# Designing a minibinder for a Corynebacterium regulator

The target is a putative bacterial sensory transduction regulator from Corynebacterium.

Target sequence: MSLPPVTNDRIEMALDSMGLHYERQSETVTQFSFDNATIVCATYPENALLHFFGMWHAVIGDDVLPDVTEFVASLNWNHFVPKHGVAISDDHRATVTADYYVFTNTGLSDDQLGMVVESSIRNIMLSFKDCEDRFPQLVHWTLVEEGA

Starting binder: EVHTLERVDDDGDVRTYTVEIEEIDRDDDDGRRVYEVTVTDDDGDSQTYELTRYDDGDDDAVFVFRLLFINDKQLVPFVLRPENGEFRPWIILY

Co-folded model of the target and the binder:
């Protein structure tokens, strides 16, 4: 008996269980935000793939960009996952991104999916916390007190 | 609206992309907007994407469209973010 396929409906039920508000962009794309980052979760049913993409809300100017680029390289060197990138706008502002991929060839149980969603979010958000610890001058959003 | 972005590829060559964004449909009753986005590389290869956004009045929310430009020569991820009533394109470098 194969496990049920992963869908954005099931991912959204897991997000509801975590108390997270989300918006659906399409049948295969769900977005949710924290004060410091936005995460986009996409399913690719034809490839049995689940993708979490995080975009940090800090905006990096040219004066800090070389230091941020070097730090992103160190994150990738020191961690197997997530994969970190630098996003650059057409007006030369920059920020940090993170990507996490999960293969879902055999489907996932509800418990497995919940663990994958929570773990993927946690790994991405830890990377952004590392960025914030390194570049506290870029932290400009309202912090929400956490019961963690 | 039209934007130009650059990146340096793995060989050290500068690549240039044009991003064109056009609103192609609007449903004011639902707040739904549909945009056609065209990304063209410096070899003239173009790809078109259709994006849907619902304007629910929350201007403080950060909203992100992730697009993947793929041809036989390259795979380049882009992000579109709404800013000040326009979309701002970002190119992701790994």
């Amino acid at each position: 008996m194969s496990l049920p396929p992963v869908t954005n409906d099931r991912i959204e039920m897991a997000l509801d269980s975590m108390g997270l508000h989300y918006e659906r962009q399409s049948e295969t794309v769900t977005q949710f935000s924290f004060d410091n980052a936005t995460i986009v979760c996409a399913t690719y049913p034809e490839n049995a793939l689940l993708h979490f993409f995080g975009m940090w809300h800090a905006v990096i100017g040219d004066d800090v960009l070389p230091d941020v680029t070097e730090f992103v390289a160190s994150l990738n060197w020191n961690h197997f996952v997530p994969k970190h990138g630098v996003a650059i706008s057409d007006d030369h502002r920059a920020t940090v991104t993170a990507d996490y991929y999960v293969f879902t060839n055999t489907g996932l149980s509800d418990d497995q999916l919940g663990m994958v969603v929570e773990s993927s979010i946690r790994n991405i958000m830890l990377s952004f916390k590392d960025c914030e610890d390194r570049f506290p001058q870029l932290v400009h959003w309202t912090l929400v007190e956490e019961g963690a | 609206e039209v934007h130009t972005l650059e990146r340096v590829d793995d060989d050290g060559d500068v690549r240039t992309y044009t991003v064109e964004i056009e609103e192609i449909d609007r449903d004011d009753d639902d707040g739904r907007r549909v945009y056609e986005v065209t990304v063209t590389d410096d070899d003239g290869d173009s790809q078109t994407y259709e994006l849907t956004r619902y304007d629910d009045g929350d201007d403080d929310a950060v909203f992100v469209f992730r697009l993947l430009f793929i041809n036989d020569k390259q795979l380049v991820p882009f992000v579109l973010r709404p800013e000040n009533g326009e979309f701002r394109p970002w190119i992701i470098l790994y």

All structures and binding outcomes here are computed predictions, untested by experiment.

## Around target M55 and D90

Step 1. The starting binder is the first template, the best design so far. Its L5 rests against target D90, and its V79 against target F53 and M55. What does L5D + V79I do?

Result: Predicted affinity decreases. I79 keeps both partners, but D5 has no steady contact, and binder H3 loses its hydrogen bond to D90. Repulsion between the aspartates is plausible, though neither edit is tested alone.

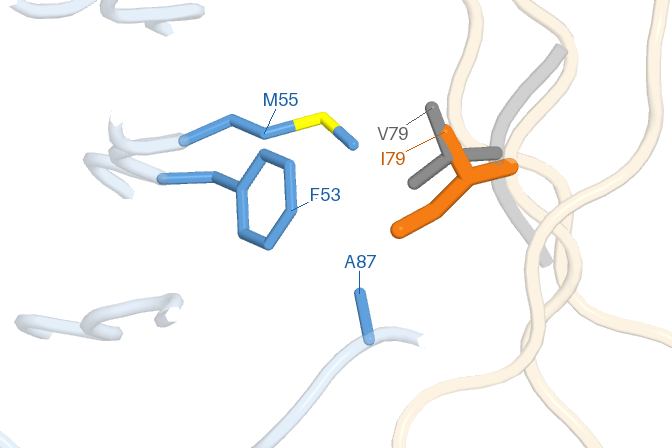
V79I beside target F53, M55 and A87, with the old side chain gray, the new one orange and the target's residues blue. Throughout, dashed lines are the polar contacts of just the one model drawn; the text follows the consensus of the predictions, so the two can differ.

Step 2. Binder P89 lies against target D90, and their backbones share a hydrogen bond. How does P89A fare?

Result: The binder is more likely to bind, by the model, and P89A enters the template. Alanine keeps only the backbone bond. Farther away, binder D58 gains hydrogen bonds to target E23 and S33, and binder D60 to target T38, while V62 takes roughly V64's former place. Removing the rigid proline may let the binder settle differently.

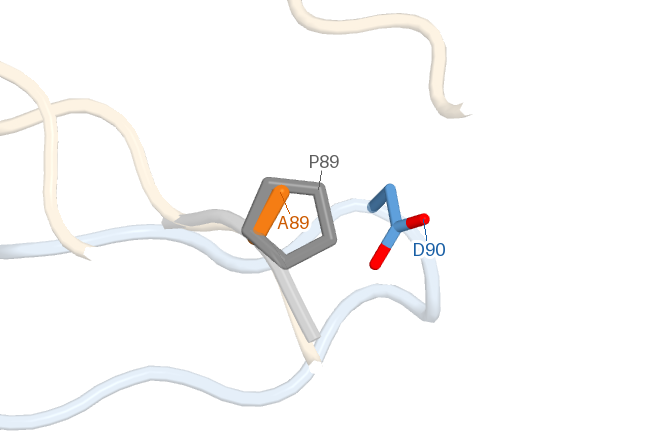
P89A beside target D90.

## The binder's loop and strand near target Q31

Step 3. Binder Y49 has no steady target contact, while V64 sits on target V40 and F53. Does Y49F + V64L help or hurt?

Result: The pair is expected to hurt. F49 stays off the interface. L64 moves to target T38, V40 and M55, bonding through its backbone to Q25 and Q31, and the D58 and D60 hydrogen bonds vanish. Leucine may favor the starting alignment.

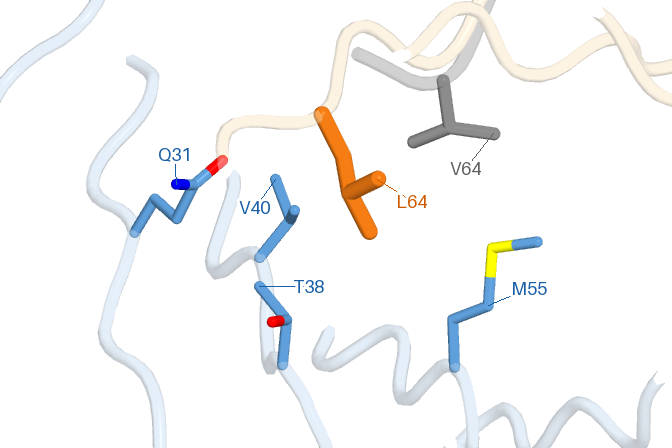
V64L with target Q31, T38, V40 and M55, the old binder overlaid on the new pose.

Step 4. Binder A61, in a loop, only grazes target Q31. What follows from A61P?

Result: By the model, binding becomes less likely. P61 makes no steady contact, the D58 and D60 bonds disappear, and V64 again bonds to target Q25 and Q31. Proline probably restricts a loop shape that those aspartates need.

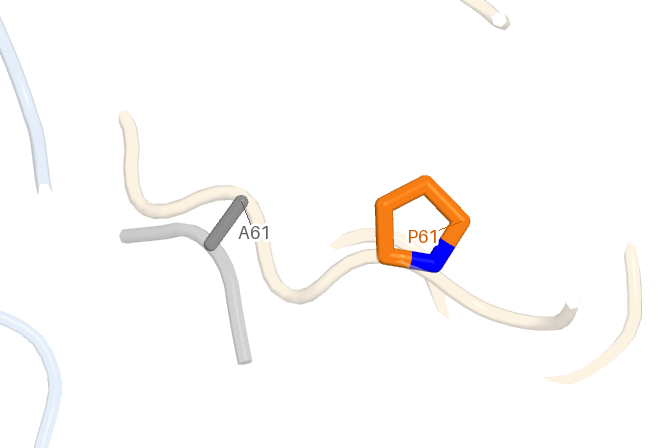
A61P, with the old binder overlaid on the new pose and no target residue near enough to draw.

Step 5. Binder R66 forms a salt bridge with target D99. What happens with R66W?

Result: The edit lowers predicted affinity. Tryptophan lies against target H51 and F53, but the salt bridge is gone, as are the D58 and D60 bonds. The added nonpolar contact apparently cannot repay those losses.

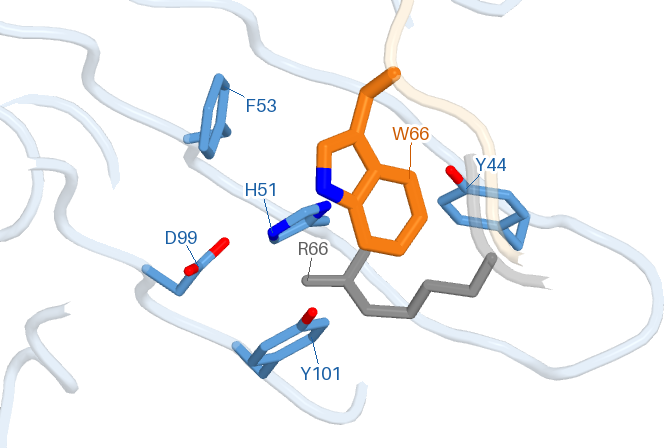
R66W among target Y44, H51, F53, D99 and Y101.

## The face of the target's sheet

Step 6. Binder V79 covers target F53 and M55, and binder A89 has its backbone bond to target D90. What is the effect of V79E + A89T?

Result: This variant is far less likely to bind, by the model, which cannot place it with confidence. Burying glutamate against nonpolar side chains is a likely cost, although threonine may contribute.

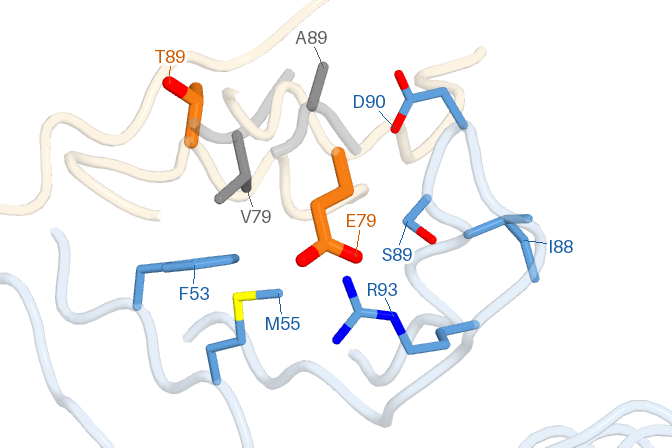
V79E + A89T overlaid on the earlier design's pose, with target F53, M55, I88, S89, D90 and R93.

Step 7. Binder E83 forms a salt bridge with target R93, close to the like-charged target D91. Binder I92 rests on target F53 and T97. Where does E83D + I92K lead?

Result: Predicted affinity decreases sharply. D83 keeps the same partners, and K92 even adds a salt bridge to target D99. However, binder V62 leaves F53 and M55, and binder Y94 leaves target K83. A charge beside F53 may cost more than the bridge returns, though the edits are not separated.

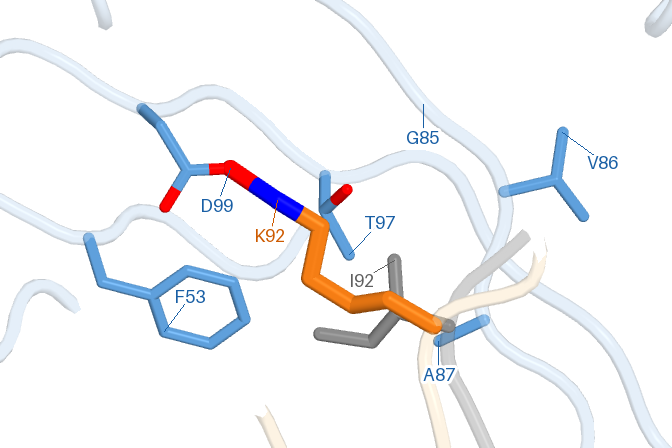
I92K among target F53, G85, V86, A87, T97 and D99.

Step 8. Binder V64 touches target V40 and F53, and binder R81 leans on target M55. How does the model judge V64W + R81H?

Result: These edits are expected to hurt badly. W64 shifts to target Q31, T38 and M55, H81 has no steady contact, and the D58 and D60 bonds break. Tryptophan may be too bulky for valine's place, and histidine too short to reach M55.

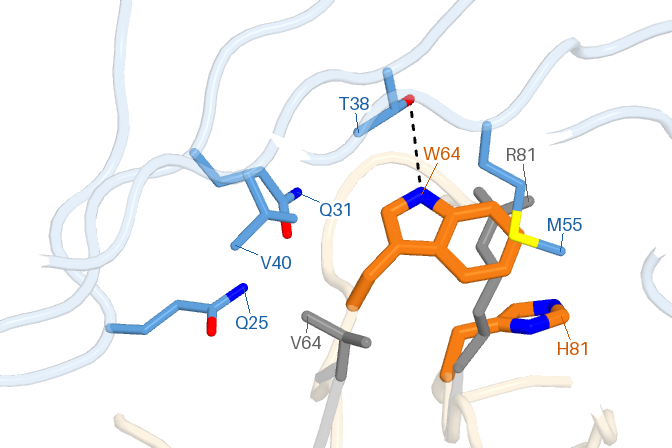
V64W + R81H with target Q25, Q31, T38, V40 and M55, the old binder overlaid on the new pose.

Step 9. Binder V62 nestles among target T38, V40, F53 and M55, with backbone bonds to Q25 and Q31. Binder I91 pairs backbones with target I88. What comes of V62I + I91Y?

Result: There is a large decrease in predicted affinity. Both residues keep their contacts, Y91 also leans on I88, and binder H3 merely stops resting against target D90. The contacts do not explain so large a drop.

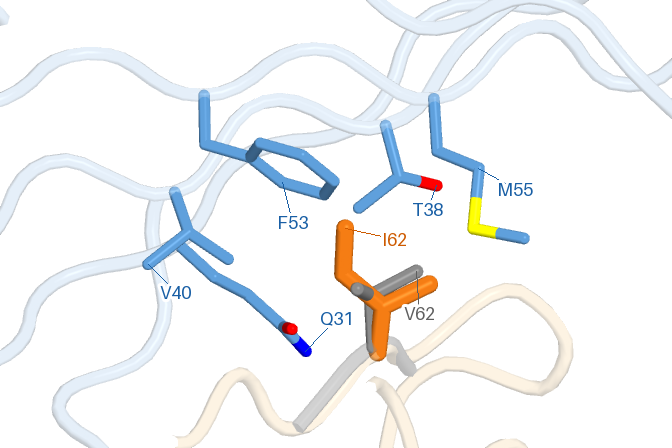
V62I among target Q31, T38, V40, F53 and M55.

## The target's edge strand and adjoining loop

Step 10. Binder H3 touches and hydrogen-bonds to target D90, which also bonds to the backbone of binder A89. What does H3R + A89R do here?

Result: The model finds binding far less likely and gives no reliable placement. Arginine might seem a natural partner for aspartate, but these long side chains may not fit around the loop. Either edit could be responsible.

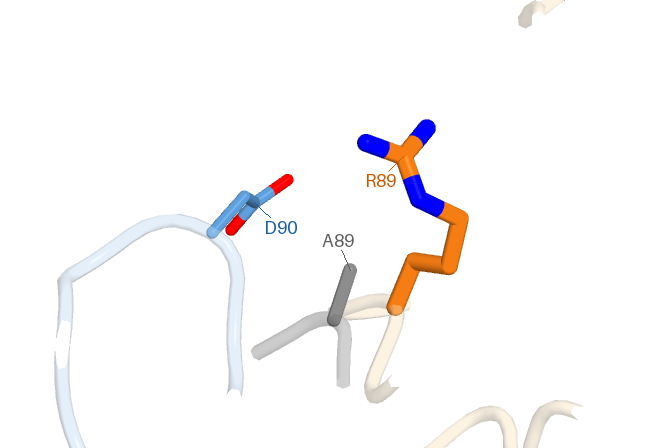
A89R beside target D90.

Step 11. Binder L68 has no steady target contact, while binder W90 spreads across target M55, A87, I88, S89, R93 and A94. Is L68R + W90Y a gain or a loss?

Result: Predicted affinity increases, and both edits join the template. R68 makes no steady contact, and Y90 covers just M55, A87, I88 and S89. Target D90 gains a bond to the backbone of binder T4, while losing its bond to binder A89 and its salt bridge to binder R88. The smaller ring may let this loop sit more comfortably.

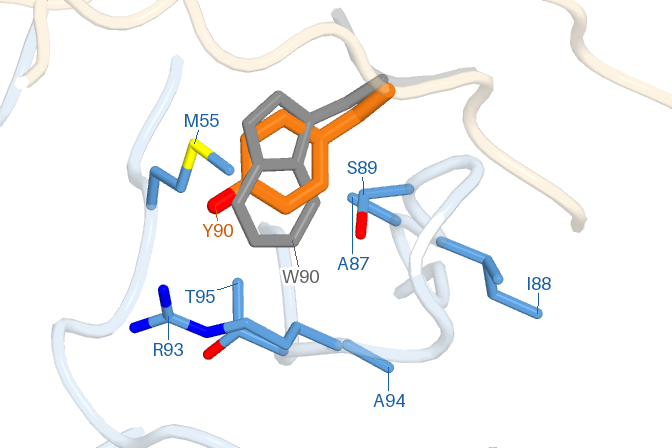
W90Y with target M55, A87, I88, S89, R93, A94 and T95.

Step 12. Binder R81 contacts target M55. Binder Y94 lies along target K83, H84 and G85 and hydrogen-bonds to D99. How does R81L + Y94I compare?

Result: The variant is less likely to bind, by the model. L81 still reaches M55, but I94 only brushes target N76, K83, H84 and G85, and the T4 bond is lost. Isoleucine lacks tyrosine's broad ring and its hydroxyl for D99, which plausibly accounts for some of the decline.

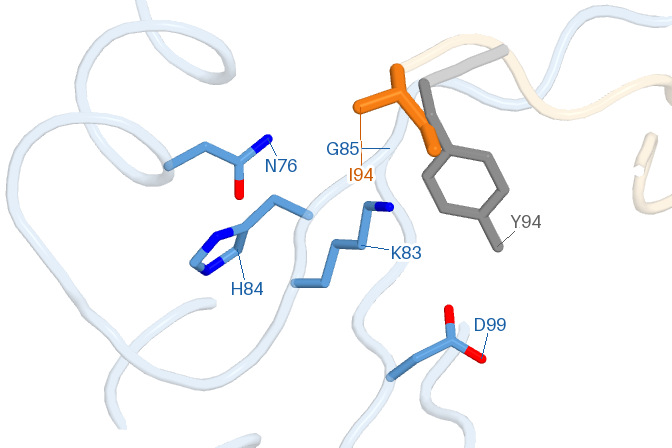
Y94I near target N76, K83, H84, G85 and D99.

Step 13. Binder V62 sits among target T38, V40, F53 and M55, bonded to Q25 and Q31, while binder A89 now only skims target I88, S89 and D90. What about V62I + A89P?

Result: The combination is expected to hurt. P89 touches as lightly as alanine, but I62 slides to target H57, with backbone bonds to Q31, S33 and T38. Binder R88 regains its bridge to target D90, while T4 and L5 lose hold there. Position 62 sits much as it did at the start, suggesting that proline undoes step 2, though isoleucine may share the blame.

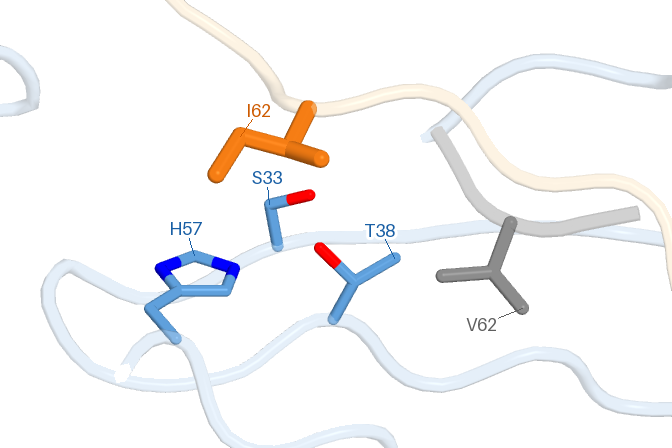
V62I with target S33, T38 and H57, the old binder overlaid on the new pose.

Step 14. Binder Y90 covers target M55, A87, I88 and S89. What does Y90W do on its own?

Result: Predicted affinity decreases. Tryptophan additionally reaches target R93, A94 and T95, and the backbone bond between binder A89 and target D90 returns, but the T4 bond goes. Because R68 stays in place, this isolates a preference for tyrosine, perhaps because it crowds the loop less.

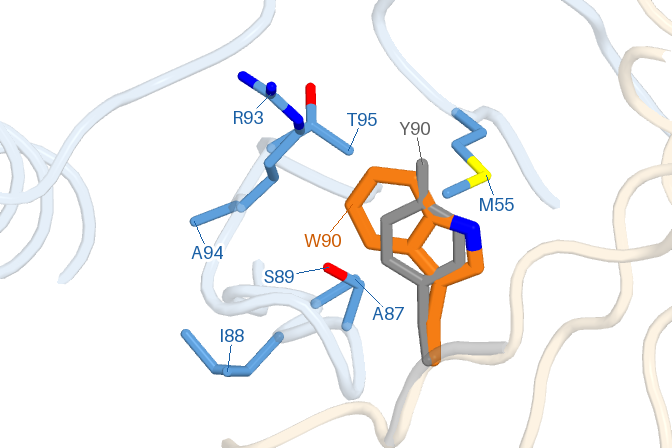
Y90W with target M55, A87, I88, S89, R93, A94 and T95.

Step 15. Binder R81 rests on target M55, and binder A89 lightly touches target I88, S89 and D90. What is the outcome of R81H + A89R?

Result: Binding is much less likely, by the model, and no dependable pose emerges. Each edit has already appeared in a pair that fared very poorly, so lost reach at 81 and crowding at 89 both remain possible causes.

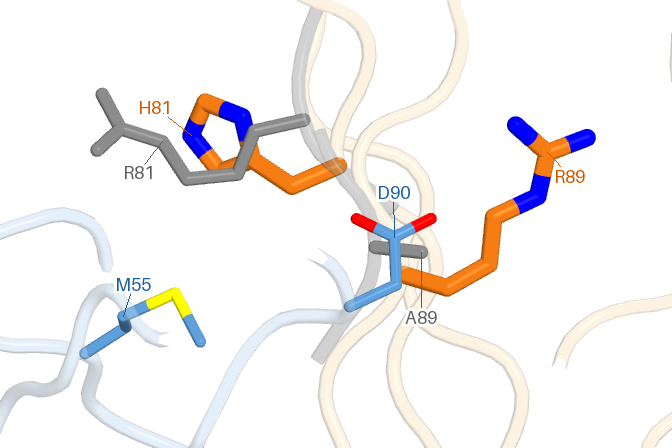
R81H + A89R with target M55 and D90.

Step 16. Binder D45 has no steady target contact. Binder R88 forms a salt bridge with target D91 and lies against target S89 and the like-charged R93. What does D45E + R88A bring?

Result: The pair is expected to help and is carried forward. E45 remains off the interface, and A88 just grazes R93. Relief from two neighboring positive charges may outweigh the lost salt bridge, though neither edit is tested alone.

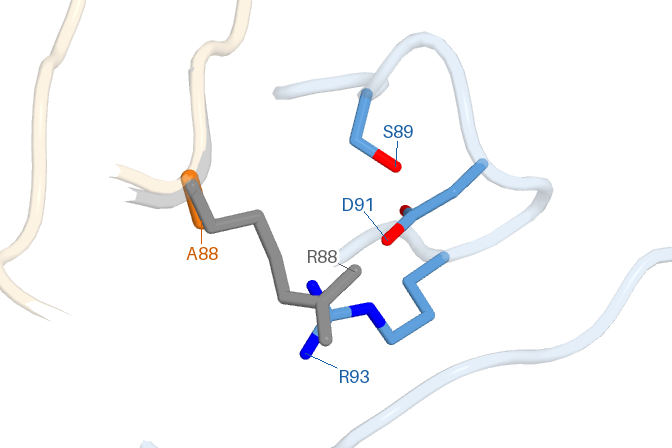
R88A near target S89, D91 and R93.

## What this target wants

The best design carries D45E + L68R + R88A + P89A + W90Y. By the model, it is far more likely to bind than the starting binder, and its interface is predicted with confidence.

Final binder: EVHTLERVDDDGDVRTYTVEIEEIDRDDDDGRRVYEVTVTDDDGESQTYELTRYDDGDDDAVFVFRLRFINDKQLVPFVLRPENGEFAAYIILY

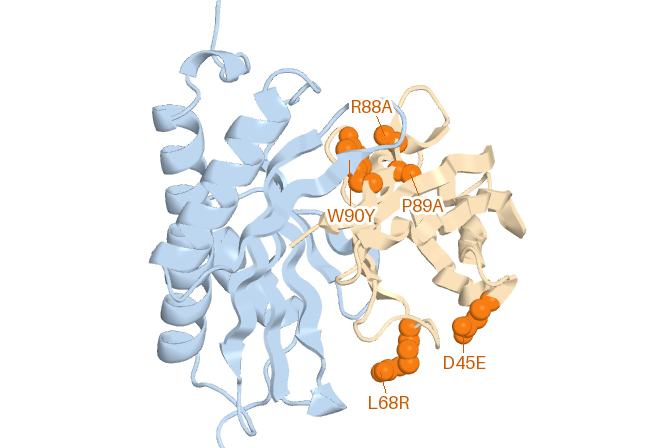
The whole final complex, with the target pale blue, the binder pale orange and side chains that differ from the start as orange spheres.

The predictions favor a nonpolar cover for target V40, F53 and M55, supplied by binder V62, V64, V79 and I92, with R81 also reaching M55. Variants with larger or charged residues at those four nonpolar positions all score lower, though always alongside a second edit.

Along the target's edge strand, the favored design pairs the backbones of binder I91 and L93 with target I88 and V86. Tyrosine is preferred to tryptophan at binder position 90, and Y94 offers both a ring for target K83 to G85 and a hydrogen bond to D99. Around the target's D90 loop, the model favors alanine at binder position 89 and, less certainly, at 88. Binder H3, T4 and L5 hold target D90, and binder E83 pairs with target R93.

At the other side of the interface, the predictions favor the loop arrangement in which binder D58 and D60 hydrogen-bond to target E23, S33 and T38. They argue against proline at binder 61 or 89 and tryptophan at 66 and, on evidence from paired edits only, against arginine at 89, histidine at 81 and aspartate at 5. An extra contact or salt bridge does not by itself raise predicted affinity, and smaller side chains beside the D90 loop can fare better.